Interviewer: The target is the archaeal ketoisovalerate oxidoreductase subunit VorD: MFILSSAVSISMAKDKKLVQSTNCNGCGICVTVCPTNTKLSKAEDFDIEAAKLAIHVTNGNAVIDYEACIACGICSKNCPVGSLTMVQI

The starting design is a 71-residue minibinder: KSKKGAKEEAAKNNTELNKLAEKNPEVKKKKKKIQKKLMKAVGSAKSDDDMDDAFVDFVDDAEEIIAEARS

Predicted complex (target, then binder):
Amino acid sequence: MFILSSAVSISMAKDKKLVQSTNCNGCGICVTVCPTNTKLSKAEDFDIEAAKLAIHVTNGNAVIDYEACIACGICSKNCPVGSLTMVQI
Amino acid sequence: KSKKGAKEEAAKNNTELNKLAEKNPEVKKKKKKIQKKLMKAVGSAKSDDDMDDAFVDFVDDAEEIIAEARS
């Protein structure tokens, strides 16, 4: 359990994590631009309320599924209120 | 209007659609349809212009739904 103590992430993946602050307005732009989500939306039977999205809005806030999130940062780039940021771990 | 303002306008419209959809099942149905259309367009986008076009289309669709629901 020393991911933080390992500064040698040289040949490994770039360890970034999507983090949400408390200023989300629930607009759903992040859901729309997420490449994981848009890939799922290609299915003709896609139902946004039933799909296992990498990010979705619940109770007016974005909720991140870290197992599905690829840490691409596209939602962070496109968030109009700056609720989402990429942090290096 | 195919500029960066389209995303901000889409965000405002989506927030309003969410409010209206809570009270109006017809709005909820239409919202899901245009959101799916937007996601499909975003997933197929090859340039910033494609992204802007997708959001402009969404804004046009959303404003129509909101205006209809408010009348």
């Amino acid at each position: 359990m020393f991911i933080l103590s390992s500064a040698v992430s040289i040949s490994m993946a770039k360890d970034k994590k999507l983090v949400q602050s408390t200023n989300c307005n629930g607009c759903g732009i992040c859901v729309t631009v997420c490449p994981t989500n848009t890939k799922l939306s290609k299915a003709e039977d896609f139902d946004i309320e039933a799909a296992k999205l990498a990010i979705h809005v619940t109770n007016g806030n974005a909720v991140i599924d870290y197992e599905a999130c690829i840490a691409c940062g596209i939602c962070s780039k496109n968030c109009p209120v700056g609720s989402l940021t990429m942090v290096q771990i | 209007k195919s500029k960066k303002g389209a995303k901000e306008e889409a965000a405002k419209n989506n927030t309003e659609l969410n409010k209206l959809a809570e009270k109006n099942p017809e709005v909820k149905k239409k919202k899901k349809k245009i959101q799916k259309k937007l996601m499909k367009a975003v997933g197929s986008a090859k340039s910033d212009d494609d992204m802007d076009d997708a959001f402009v289309d969404f804004v046009d669709d959303a404003e129509e739904i909101i205006a209809e629901a408010r009348s």

Where do they meet?

Designer: The binder's first helix lies against target Gly26, Cys27, Ile29 and Asn78. Its second covers target Thr32, Phe46 and Ile48, with lysines pairing with the acidic Asp47 and Glu49, and its third touches target Val33. All structures and outcomes here are computed predictions, untested by experiment.

Interviewer: Each round mutates the best binder so far, the template. Would swapping it for the Ser44→Lys variant improve our hit?

Designer: No, the prediction is a lateral change. Neither side chain keeps a steady contact with the target from this spot in helix 2, so the added charge appears to lack a partner. Ser44 stays.

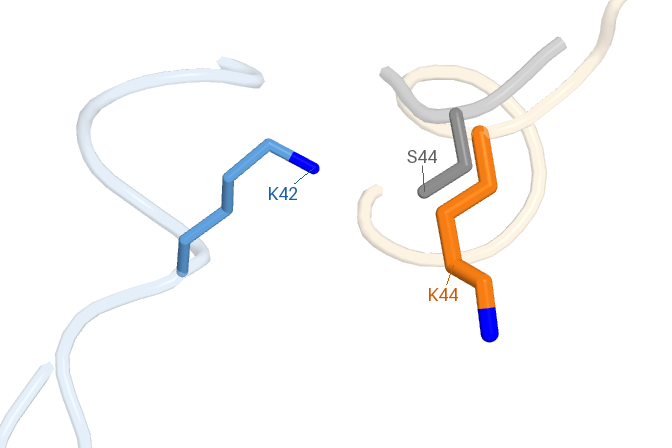
Ser44→Lys near target Lys42, with the old side chain gray, the new one orange and target residues blue. Dashes in these pictures mark polar contacts in a single prediction; the text follows the consensus of the predictions, so the two can differ.

Interviewer: Is the Met51→Phe variant a stronger or weaker binder than the template?

Designer: Neither, it is predicted to be about on par. In helix 3, methionine only grazes target Val33, while phenylalanine rests against it. However, binder Phe55 loses its own contact with that valine, so one contact may simply replace another. Met51 stays.

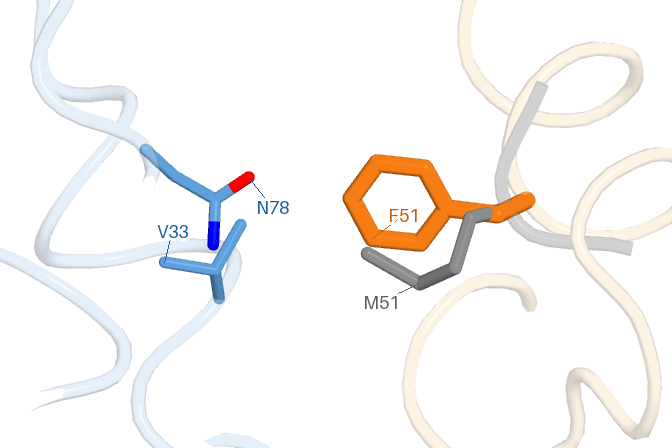
Met51→Phe beside target Val33 and Asn78.

Interviewer: Rate Asn14→Asp with Met39→Asn: helps, hurts, or neutral?

Designer: Hurts badly, in the prediction. In the template, Asn14 hydrogen-bonds to the backbone of target Cys27, and Met39 nestles among target Thr32, Asn37, Ser41 and Phe46. The variant cannot be placed reliably, so its contacts are unknown. Aspartate lacks the amide's hydrogen-bond donor, and asparagine is shorter and more polar than methionine; either could matter.

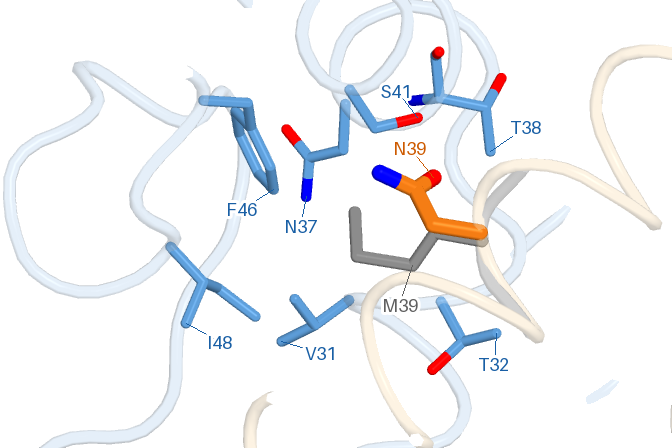
Met39→Asn, overlaid on the template's pose, among target Thr32, Asn37, Ser41 and Phe46.

Interviewer: True or false: Ala41→Gly strengthens binding.

Designer: False; predicted binding is essentially unchanged. Neither residue engages the target from this helix 2 position. Binder Val42 and Phe55 pick up contacts with target Thr32, without evident benefit, so Ala41 stays.

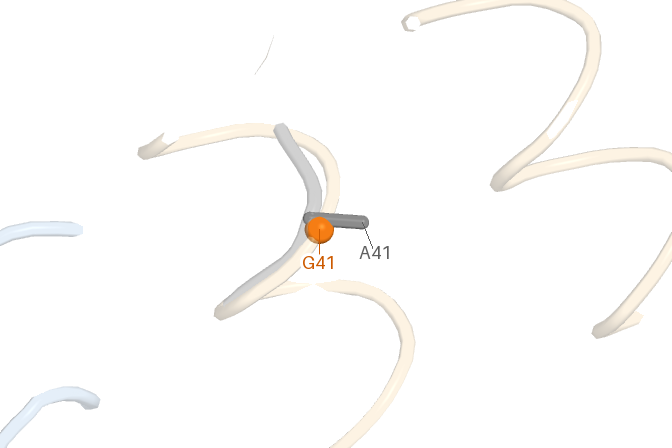
Ala41→Gly, with no target residue close enough to draw.

Interviewer: Label the Lys36→Val variant as gain, loss, or neutral.

Designer: Neutral, as modelled. Lysine hydrogen-bonds to the backbone of target Glu44 and leans on target Phe46. Valine gives up that bond but touches both Phe46 and Ile48 on the target. Gains and losses here and elsewhere plausibly cancel, and Lys36 stays.

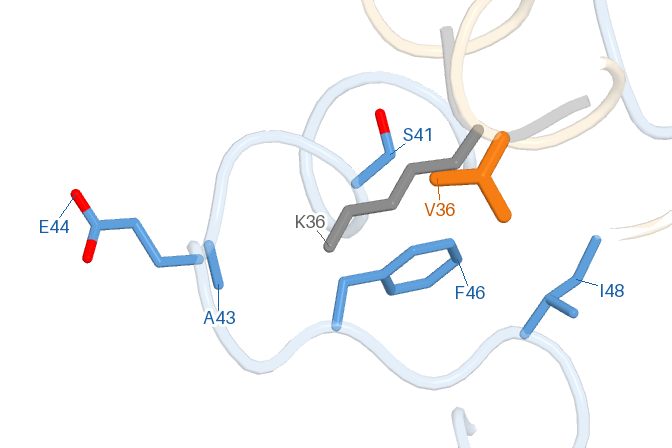
Lys36→Val near target Glu44, Phe46 and Ile48.

Interviewer: Does Phe58→His make this a weaker binder?

Designer: No, it is predicted to be a stronger one, and His58 enters the template. Neither ring holds a target contact from helix 3. In helix 1, binder Lys7 now meets target Ile29, and binder Thr15 meets target Asn25 and Cys27. The effect may be indirect, since contacts at position 58 don't explain it.

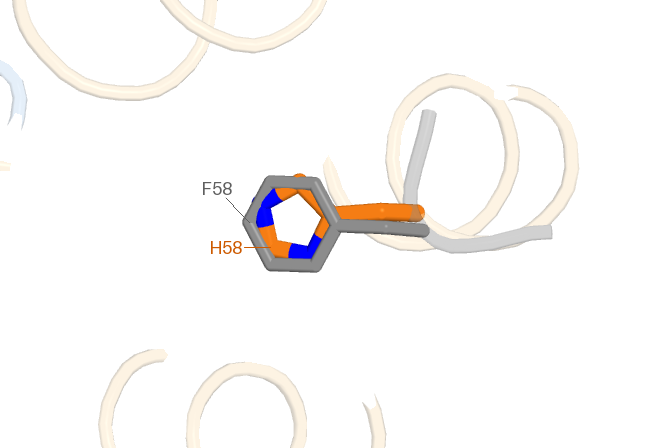
Phe58→His, with no target residue near enough to show.

Interviewer: Would swapping the template for the variant with Lys32→Tyr and Phe55→Ile improve our hit?

Designer: No, a predicted setback. Lys32 forms salt bridges with target Asp47 and Glu49; tyrosine hydrogen-bonds to that glutamate but cannot pair charges. Phe55 rests on target Thr32 in this template, whereas isoleucine only brushes target Val33 and Asn78. Losing either the charge or the large ring could be responsible.

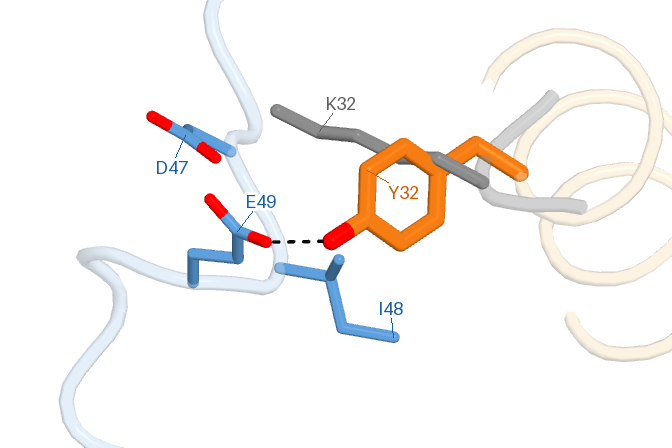
Lys32→Tyr beside target Asp47, Ile48 and Glu49.

Interviewer: Is the variant with Thr15→Ile and Gln35→Met stronger or weaker than the template?

Designer: Much stronger, by prediction, and both mutations carry forward. Ile15 meets target Asn25 and Cys27 as threonine does, but with more nonpolar surface. Met35 keeps glutamine's contact with target Ile48 and also reaches target Thr32. Burying greasy side chains in place of polar ones probably helps, though the round cannot divide the credit.

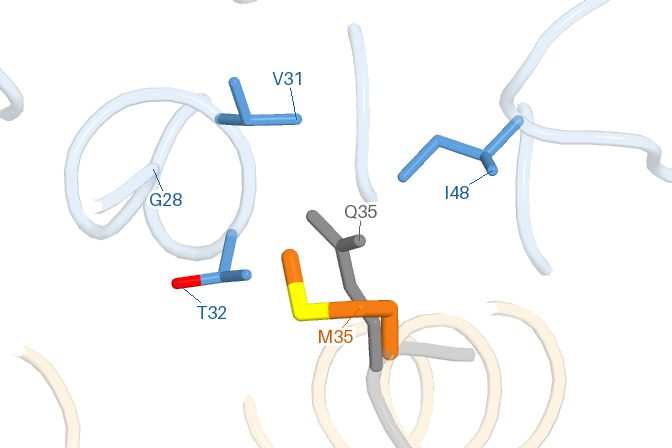
Gln35→Met among target Gly28, Val31, Thr32 and Ile48.

Interviewer: How do you rate Asn18→Gln with Phe55→His: helps, hurts, or neutral?

Designer: Hurts, by a large computed margin. In the template, Asn18 hydrogen-bonds to the backbone of target Gly26, and Phe55 now covers target Ile29 and Val33. No trustworthy arrangement emerges for the variant. A longer amide might miss the backbone, and a more polar ring might suit that hydrophobic patch poorly.

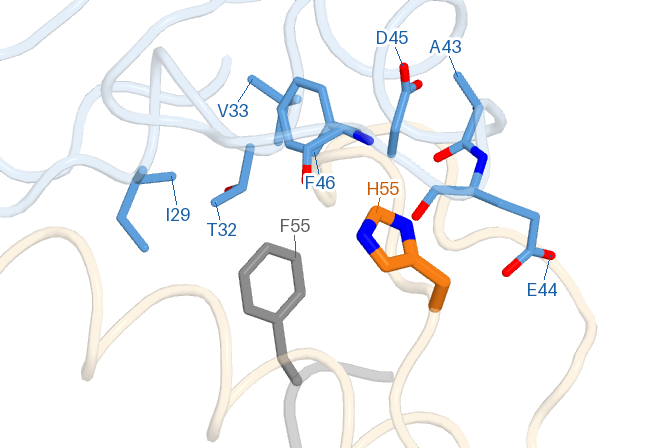
Phe55→His, overlaid on the template's pose, with target residues including Ile29, Thr32 and Val33.

Interviewer: True or false: Glu8→Lys with Asn14→Gln strengthens binding.

Designer: False; predicted binding gets weaker. Glu8 has no steady partner, and lysine there merely skims target Pro80. Gln14 preserves the hydrogen bond to target Cys27, but binder Lys7 loses its packing against target Ile29 and Asn78. Either mutation might nudge helix 1 out of place.

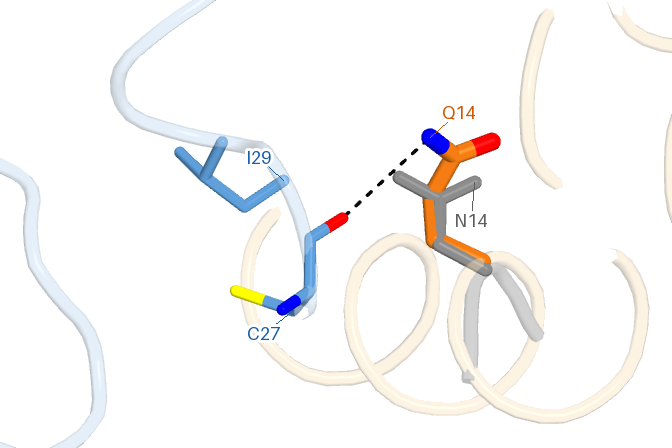
Asn14→Gln beside target Cys27 and Ile29.

Interviewer: Label Lys7→Met with Asp52→Lys as gain, loss, or neutral.

Designer: A predicted gain, and both join the template. Met7 still lies against target Asn78, though without lysine's hydrogen bond to it or contact with target Ile29. Binder position 52, in helix 3, has no lasting target contact either way. The contacts don't account for the gain, and neither mutation can claim it alone.

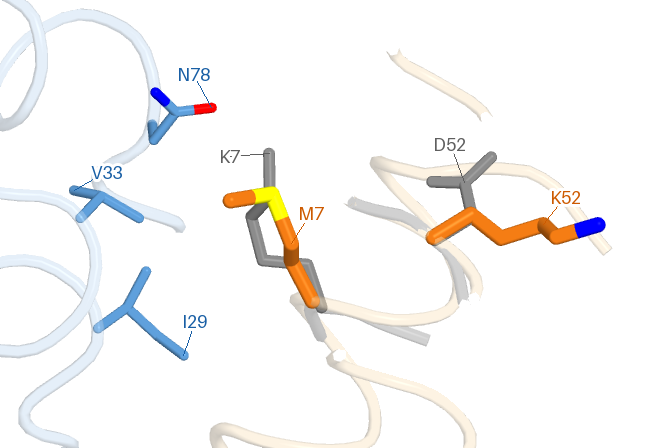
Lys7→Met and Asp52→Lys, with target Ile29, Val33 and Asn78.

Interviewer: Does Phe55→Thr make this a weaker binder?

Designer: Yes, far weaker in the prediction. The phenyl ring spans target Ile29 and Val33, while threonine holds on to neither. A small polar side chain seems unable to cover this hydrophobic patch from helix 3.

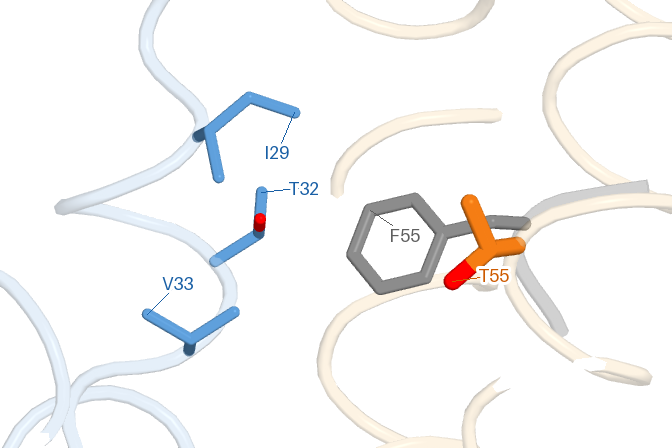
Phe55→Thr near target Ile29, Thr32 and Val33.

Interviewer: Would replacing the template with the Asn14→Tyr variant improve our hit?

Designer: No, a large setback is expected. Asparagine fits against target Cys27 and hydrogen-bonds to its backbone; tyrosine loses the bond and hardly makes contact. Binder Met7 and Ala11 also lose target contacts, suggesting that the bulky ring disturbs how helix 1 sits.

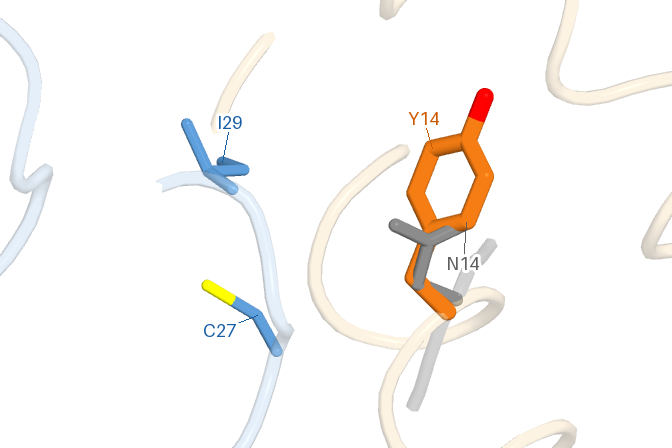
Asn14→Tyr beside target Cys27 and Ile29.

Interviewer: Is the Met39→Ala variant stronger or weaker than the template?

Designer: Far weaker, as modelled. From helix 2, Met39 reaches target Val31, Thr32, Asn37, Ser41, Phe46 and Ile48. Alanine only grazes target Thr32, Thr38 and Ser41, probably leaving a hollow where the long, flexible side chain fits. The binder's salt bridges to target Glu49 disappear too.

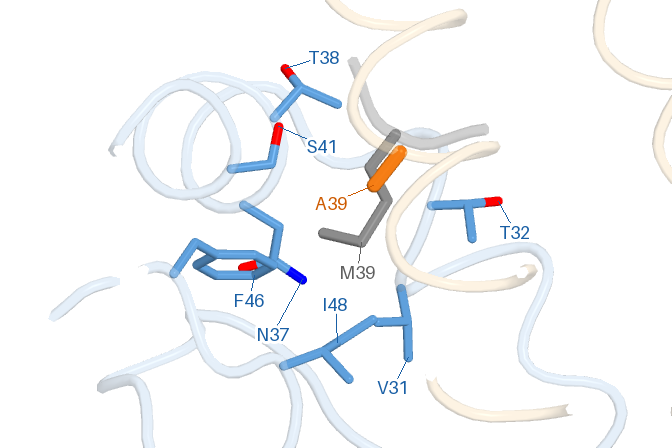
Met39→Ala among target Val31, Thr32, Asn37, Ser41, Phe46 and Ile48.

Interviewer: Rate Asn14→Met with Leu38→Pro: helps, hurts, or neutral?

Designer: Hurts predicted binding severely. Met14 still touches target Cys27 but loses the backbone hydrogen bond. Leu38 sits against target Thr32, which proline scarcely reaches, and proline may also distort helix 2. Their separate costs are unknown.

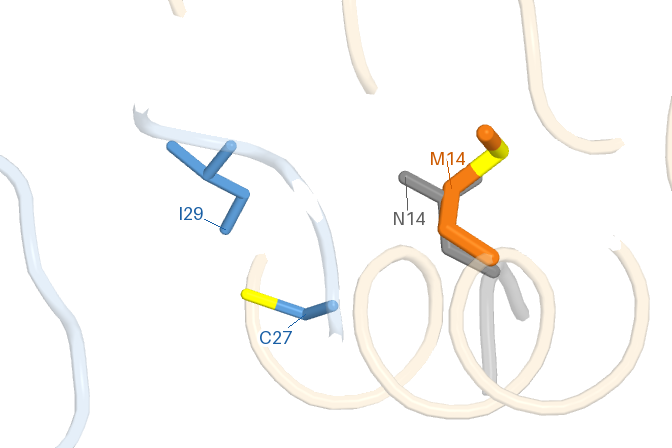
Asn14→Met beside target Cys27 and Ile29.

Interviewer: True or false: Met7→Ser with Met35→Tyr strengthens binding.

Designer: False; computed binding gets much weaker. Serine retains little of methionine's contact with target Asn78. Tyr35 keeps the contacts with target Thr32 and Ile48 and adds a hydrogen bond to the backbone of target Cys27, yet binder Lys32 loses its salt bridge to target Glu49. Lost packing at position 7 or crowding at 35 may outweigh the new bond.

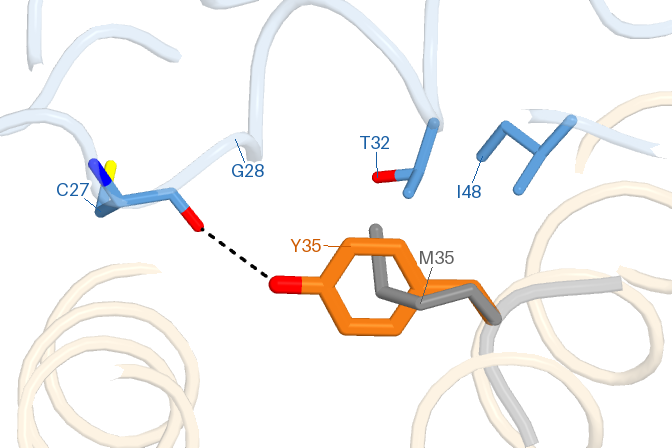
Met35→Tyr among target Cys27, Gly28, Thr32 and Ile48.

Interviewer: Label the Phe55→Tyr variant as gain, loss, or neutral.

Designer: Neutral, by prediction. Tyrosine stays on target Ile29 and trades target Val33 for packing and a hydrogen bond with target Thr32. Keeping a large aromatic ring seems to be enough, with no net benefit from the hydroxyl. Phe55 stays.

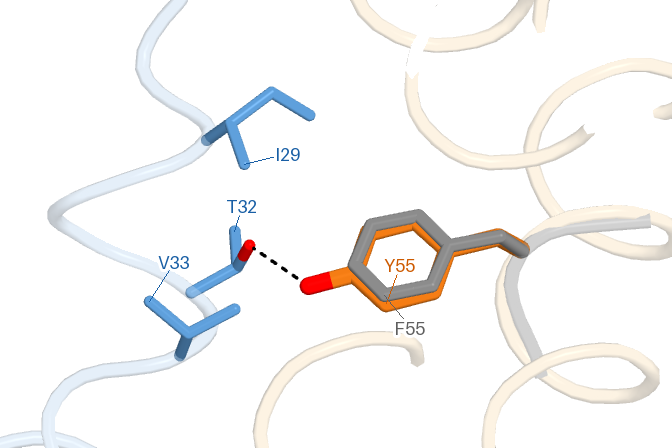
Phe55→Tyr near target Ile29, Thr32 and Val33.

Interviewer: Which design comes out best overall?

Designer: The one carrying Lys7→Met, Thr15→Ile, Gln35→Met, Asp52→Lys and Phe58→His. It is predicted to bind far better than the starting design, with a confidently modelled interface.

Its sequence is: KSKKGAMEEAAKNNIELNKLAEKNPEVKKKKKKIMKKLMKAVGSAKSDDDMKDAFVDHVDDAEEIIAEARS

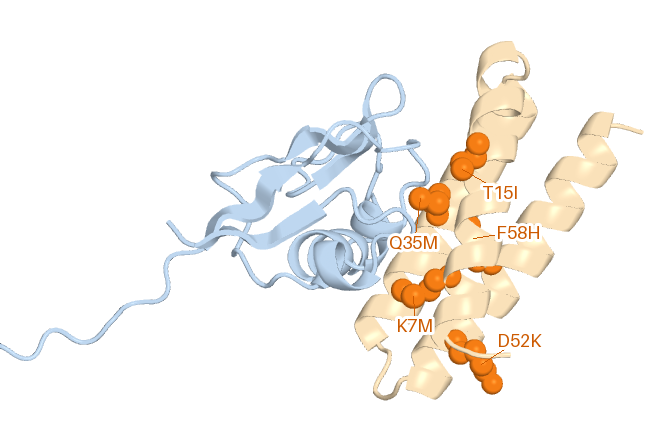
The final complex, with the target pale blue, the binder pale orange and the mutated side chains as orange spheres.

Interviewer: What does this target want from a binder?

Designer: The predictions favor a long nonpolar side chain at binder position 39, reaching between target Thr32 and Phe46, and phenylalanine or tyrosine at 55, over target Ile29. They favor a compact asparagine at 14, bonded to the backbone of target Cys27. The best design also keeps Asn18 on the target's backbone and Lys28 and Lys32 facing its acidic loop, though none of those is examined alone.

Around that core, the binder's nonpolar Ile15 and Met35 are favored as a pair. So are Met7 with Lys52, and His58 alone, for less clear reasons. The predictions argue against shrinking binder positions 39 or 55, putting a bulky ring at 14 and, more tentatively, placing proline in helix 2.